Researcher: The target is an HTH arsR-type domain-containing protein, and the binder is a 68-residue minibinder.

Target sequence: MTGGKKNPGVQKTAKTAVRGAKRQKQDALTVARAGLPDDETLYSLAEFFNLFGDTTRVKILCALFRSELCVGDIAELLNLTQSAASHQLRMLRNGKLVKFRREGKTVYYSLDDAHVVSIIGQGMNHVTE

Starting binder sequence: PEAWIEDDDGDLYLFFEDKNGNEQVISAADEDADEELEKYYEELKDDPELAKVFKEFFKKMKEFRAAQ

Where is the site?

Modeller: It runs from the target's helical residues, including Ser83, Ser86 and Arg93, across strands bearing Phe100, Arg102, Val107 and Tyr109, to a loop with Lys105. All structures and binding effects here are computed, not measured.

Researcher: In the first trial, does F15Y make this a better binder?

Modeller: No, it is predicted to be worse. The binder's Phe15, on strand 2, rests against the target's Arg93, Phe100 and Val107. The variant has no reliable pose, but an added hydroxyl may suit this largely nonpolar patch poorly.

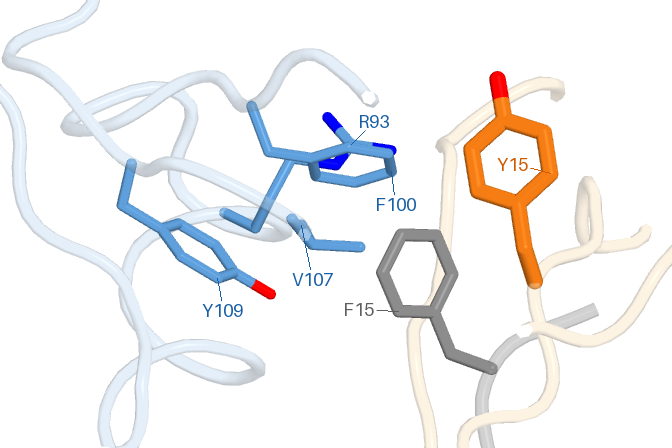
F15Y near target Arg93, Phe100, Val107 and Tyr109, with the old side chain gray, the new one orange and target residues blue. In every panel, a dashed line is a polar contact in that particular model; some don't hold up in repeat predictions, and the text doesn't count them.

Researcher: How would you describe the impact of S27I on binding?

Modeller: Negative, in the prediction. The binder's Ser27, on strand 3, only grazes the target's Arg102. Isoleucine offers more packing surface, but its placement is uncertain, and the contacts don't explain the decline.

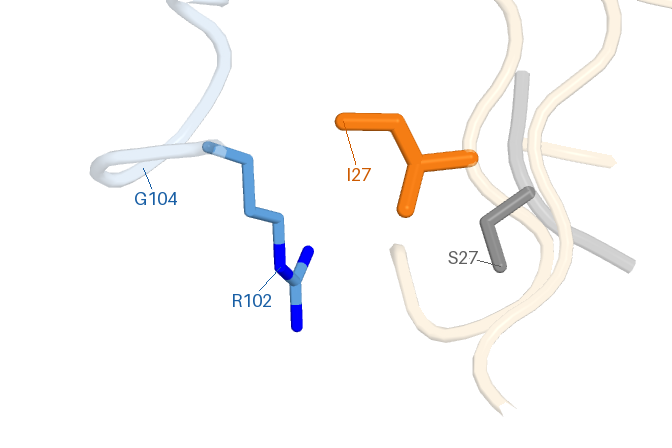
S27I beside target Arg102 and Gly104.

Researcher: What is the expected binding outcome of E23M?

Modeller: Probably diminished binding. The binder's Glu23, on strand 3, packs against the target's Val71 and Ser86, forms a salt bridge with Arg93 and hydrogen-bonds to Tyr109. No dependable pose emerges, but methionine is poorly equipped to replace those polar interactions.

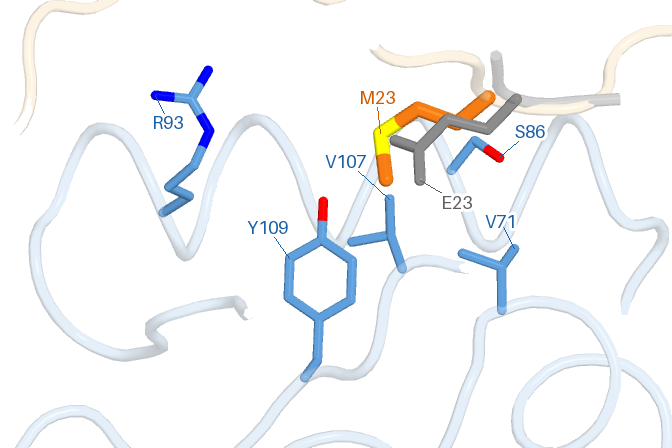
E23M among target Val71, Ser86, Arg93, Val107 and Tyr109.

Researcher: Does Y13G improve the binder?

Modeller: No, the prediction is worse. The binder's Tyr13, on strand 2, lies against the target's Phe100 and Arg102. The new pose is unresolved, but glycine removes that ring and may also loosen the strand.

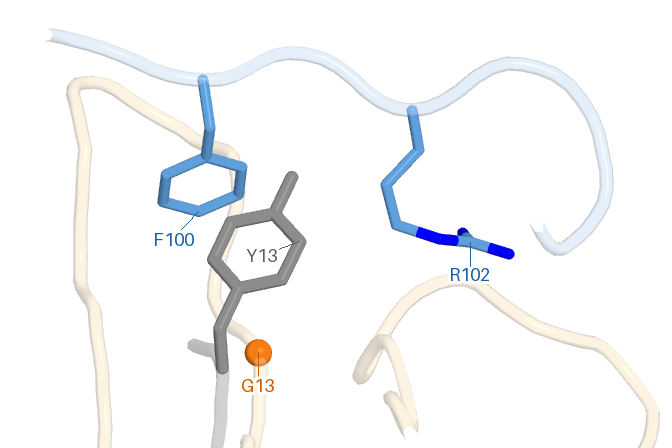
Y13G beside target Phe100 and Arg102.

Researcher: How would you describe the impact of D30E?

Modeller: Negligible, the prediction suggests. The binder's loop residue Asp30 forms salt bridges with the target's Arg102 and Lys105. Glutamate keeps the charge, which may be enough, though its own contacts are uncertain.

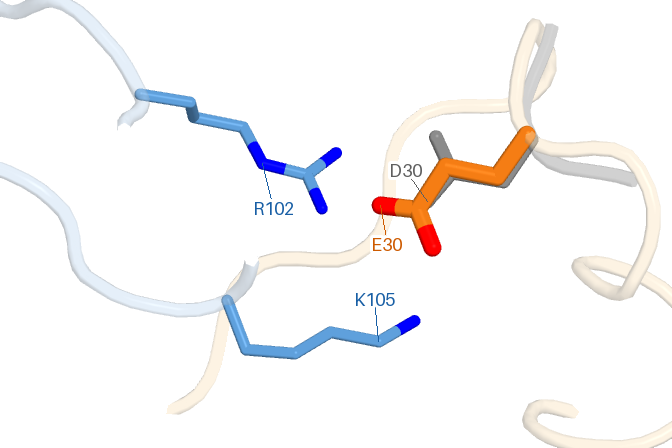
D30E near target Arg102 and Lys105, with the variant laid onto the earlier pose.

Researcher: What is expected of E23Y?

Modeller: Probably weaker binding. Tyrosine cannot keep Glu23's salt bridge to the target's Arg93, and its ring may be too bulky beside Val71 and Ser86. There is no trustworthy pose to check that against.

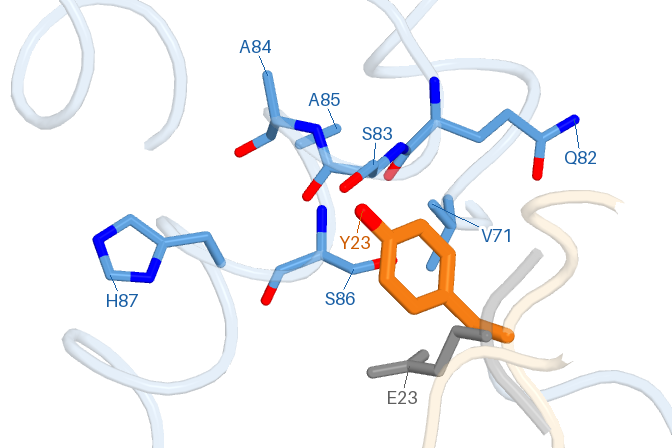
E23Y near target Val71, Gln82, Ser83, Ser86 and His87, with the variant laid onto the earlier pose.

Researcher: Does E2Q make a better binder?

Modeller: No, it is predicted to be about the same. The binder's Glu2, on strand 1, just brushes the target's Arg90 and Asn94. Glutamine's position is unclear, but there seems little to lose at this stage.

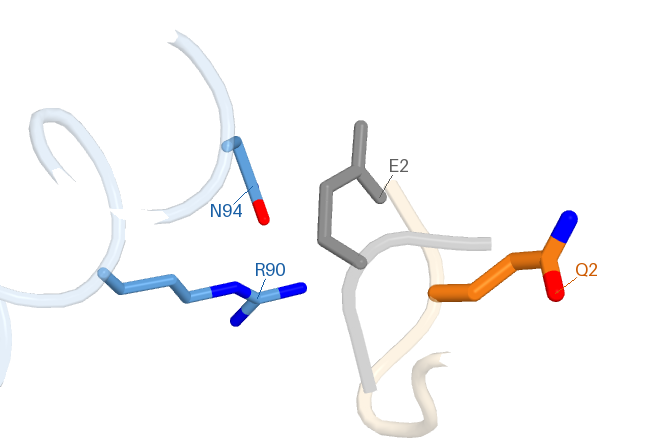
E2Q beside target Arg90 and Asn94.

Researcher: What impact does G21E have?

Modeller: Most likely a negligible one on predicted binding. The binder's Gly21, on strand 3, sits at the fringe of the target's Gln82 and Ser83. With the pose unsettled, nothing shows glutamate finding a partner.

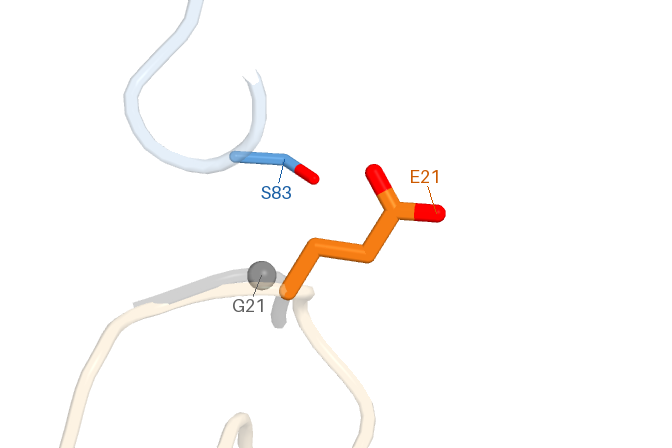
G21E beside target Ser83.

Researcher: What is the expected outcome of D8N?

Modeller: Probably improved binding, so this becomes the best design so far. The binder's Asp8, on strand 1, has no steady target contact, whereas Asn8 packs against Phe100. A neutral amide may sit more easily by that ring.

The interface also shifts. The binder's Glu2 gains a hydrogen bond to His87, Trp4 meets Arg90, and Glu6 forms a salt bridge with Arg93. Meanwhile Ile5 and Phe15 leave Arg93, and Glu17 stops packing against Ser83.

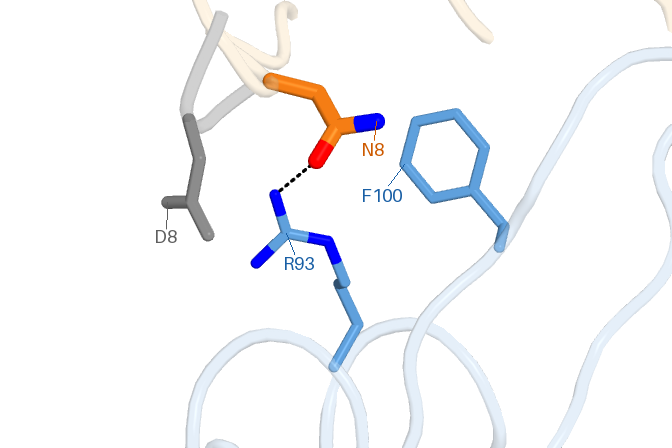
D8N near target Arg93 and Phe100, with the old binder laid onto the new pose.

Researcher: Building on that, does N8F make a better binder?

Modeller: No, it is predicted to be far worse. Asn8 already touches the target's Phe100, and the variant has no convincing pose. The spot may need a compact polar group rather than another ring.

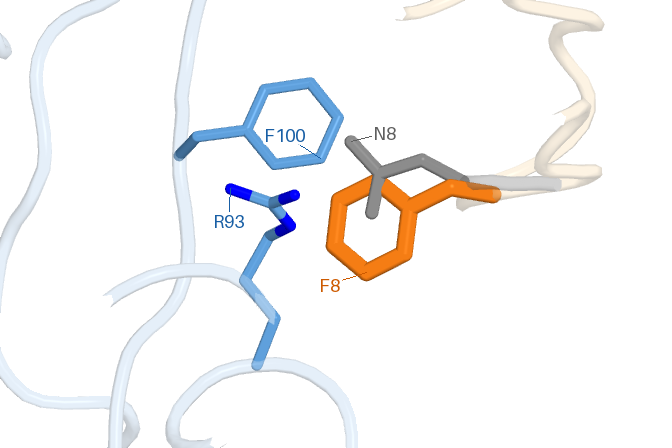
N8F near target Arg93 and Phe100.

Researcher: How would you describe the impact of E23Y with Asn8 present?

Modeller: Strongly negative, by prediction. Here the binder's Glu23 packs against the target's Val71 and Ser86 and hydrogen-bonds to Ser86 and Tyr109, without the Arg93 salt bridge. Tyrosine again cannot be placed reliably, which suggests a problem of shape beyond charge.

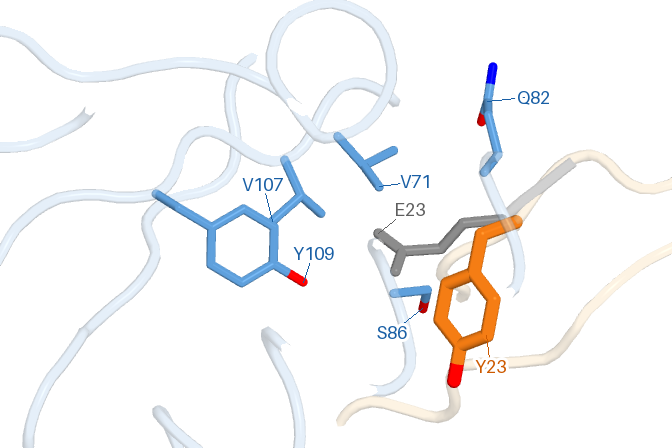
E23Y among target Val71, Gln82, Ser86, Val107 and Tyr109, with the variant laid onto the earlier pose.

Researcher: What is the expected outcome of E23Q?

Modeller: Probably much improved binding, and D8N+E23Q is now the best design so far. Gln23 keeps the Val71 packing and Ser86 hydrogen bond, gives up the bond to Tyr109, and adds a backbone hydrogen bond with the target's Gln82. The binder's Val25 gains a backbone bond with Arg102. With no salt bridge left to make, a neutral group of similar shape may be easier to bury.

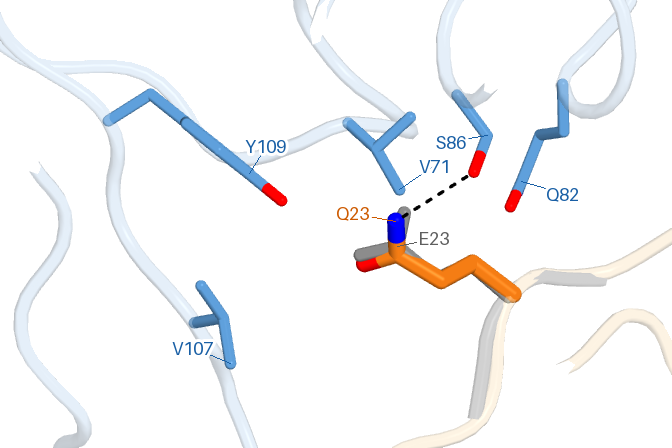
E23Q among target Val71, Gln82, Ser86, Val107 and Tyr109.

Researcher: Does F15Q make a better binder?

Modeller: No, a far worse one in the prediction. Position 15 trades packing on the target's Phe100 and Val107 for a hydrogen bond to Tyr109. The binder's Glu17 and Val25 gain packing on Ser83 and Arg102, but Val25 loses its backbone bond, Asn22 its contact with Gln82, and Asp30 its salt bridge to Lys105. As with tyrosine, added polarity seems unwelcome here.

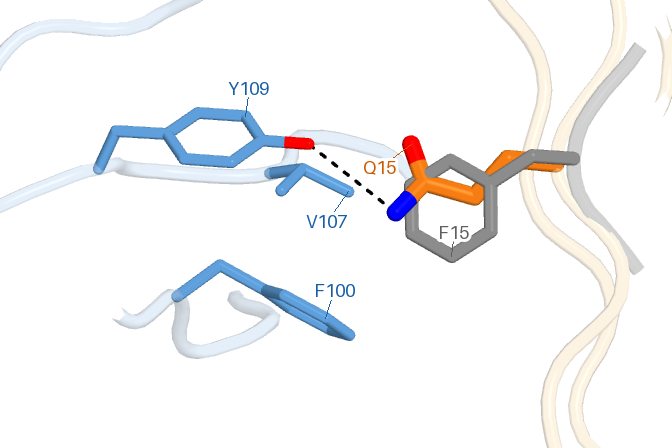
F15Q near target Phe100, Val107 and Tyr109.

Researcher: What impact does S27I have on the D8N+E23Q design?

Modeller: A positive one is predicted, making this the best design so far. Where Ser27 only skims the target's Arg102, Ile27 packs against it, although Val25's backbone bond to Arg102 goes. The same edit ranks worse on the starting design, so its benefit may depend on the rearranged interface.

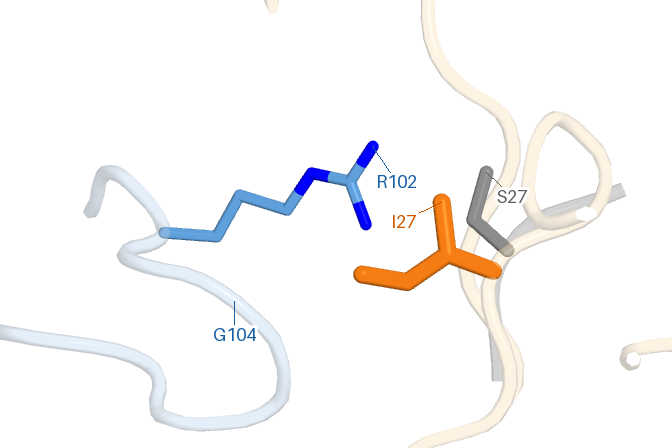
S27I alongside target Arg102 and Gly104.

Researcher: What is the expected outcome of Q23I?

Modeller: Probably much diminished binding, with no clear pose. Isoleucine might touch the target's Val71, but it cannot replace Gln23's hydrogen bond to Ser86, and its branching could disturb the backbone bond with Gln82.

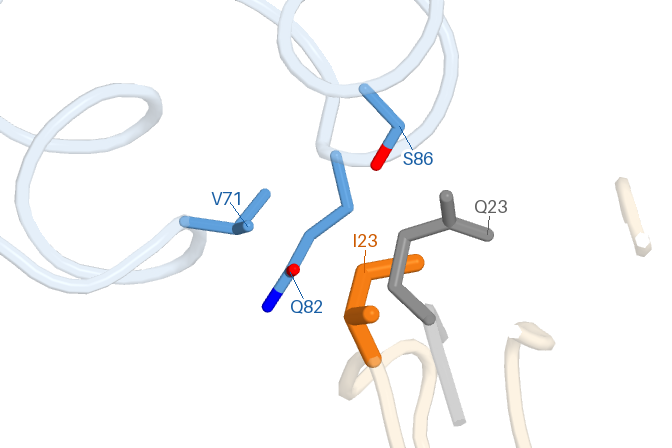
Q23I near target Val71, Gln82 and Ser86.

Researcher: Does N22E make a better binder?

Modeller: No, it is predicted to be worse. The binder's Asn22, on strand 3, hardly reaches the target's Gln82, while Glu22 packs against it. That doesn't explain the decline, though more negative charge on an acidic binder might.

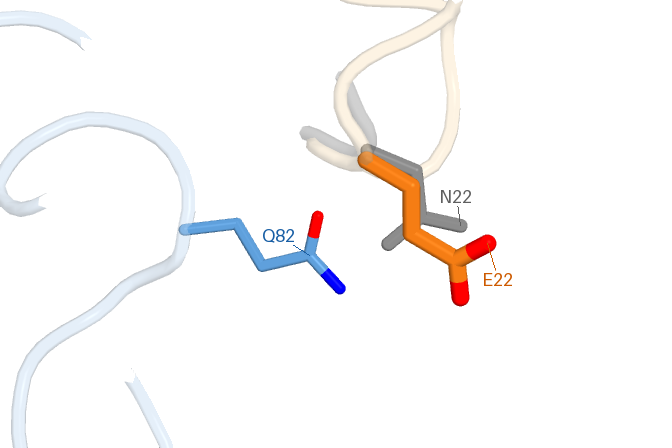
N22E beside target Gln82.

Researcher: How would you describe the impact of N22K?

Modeller: Negligible, according to the prediction. Lysine also reaches the target's Gln82, so closer contact there evidently isn't enough to help.

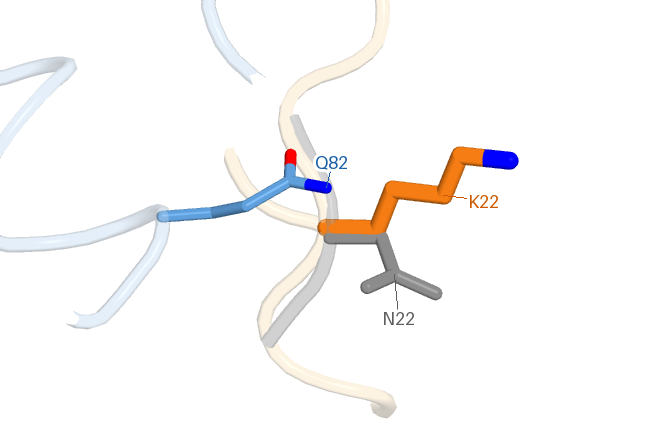
N22K beside target Gln82.

Researcher: What is the expected outcome of L37Y?

Modeller: Probably much weaker binding. Neither leucine nor tyrosine at this position in the binder's first helix makes steady target contact, yet the pose changes. The larger ring may upset the binder's own packing.

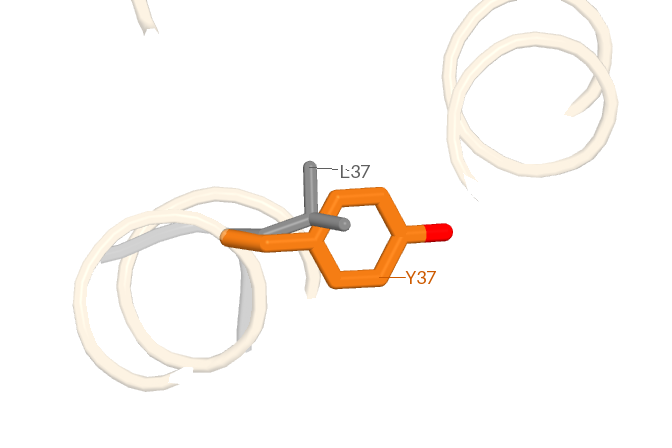
L37Y, with the old binder laid onto the new pose and no target residue close enough to draw.

Researcher: Does D9E make a better binder?

Modeller: No, the prediction is worse. The binder's loop residue Asp9 lightly touches the target's Phe100, and Glu9 holds no steady contact. So small a difference hardly explains the result.

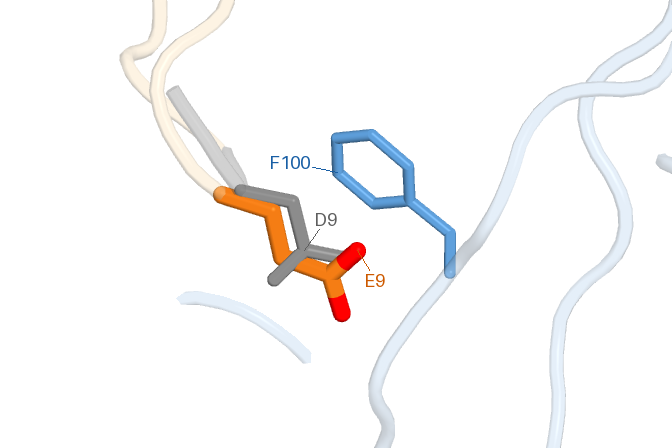
D9E near target Phe100.

Researcher: Which design is best overall?

Modeller: D8N+E23Q+S27I, which is predicted to bind far better than the start and has a confidently modelled interface.

Final sequence: PEAWIEDNDGDLYLFFEDKNGNQQVIIAADEDADEELEKYYEELKDDPELAKVFKEFFKKMKEFRAAQ

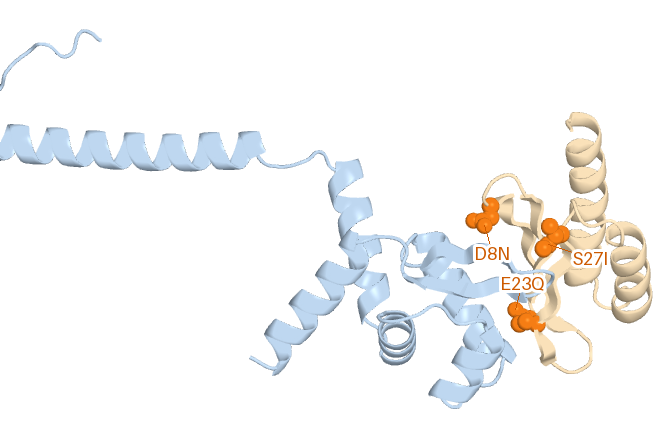
The final complex, with the target pale blue, the binder pale orange and the changed side chains as orange spheres.

Researcher: What does this target want from a binder?

Modeller: The predictions favor nonpolar packing on the target's strands: binder Tyr13 and Phe15 against Phe100, Val25 against Val107 and Lys105, and Ile27 against Arg102 once the other edits are present. They favor neutral amides at 8 and 23. In the final model, Asn8 hydrogen-bonds to Arg93 and the backbone of Phe100, while Gln23 engages Val71, Gln82 and Ser86.

Around these, acidic side chains meet the target's positive charges: Glu2 with Arg90, Glu6 with Arg93, Asp30 with Arg102 and Lys105, and Asp32 with Lys105. Trp4 packs on Arg90 and Glu17 hydrogen-bonds to Ser83, though several of these positions are untested.

The predictions argue against added polarity at 15, losing the ring at 13, phenylalanine at 8, hydrophobic or aromatic replacements at 23, glutamate at 9 or 22, and tyrosine at 37.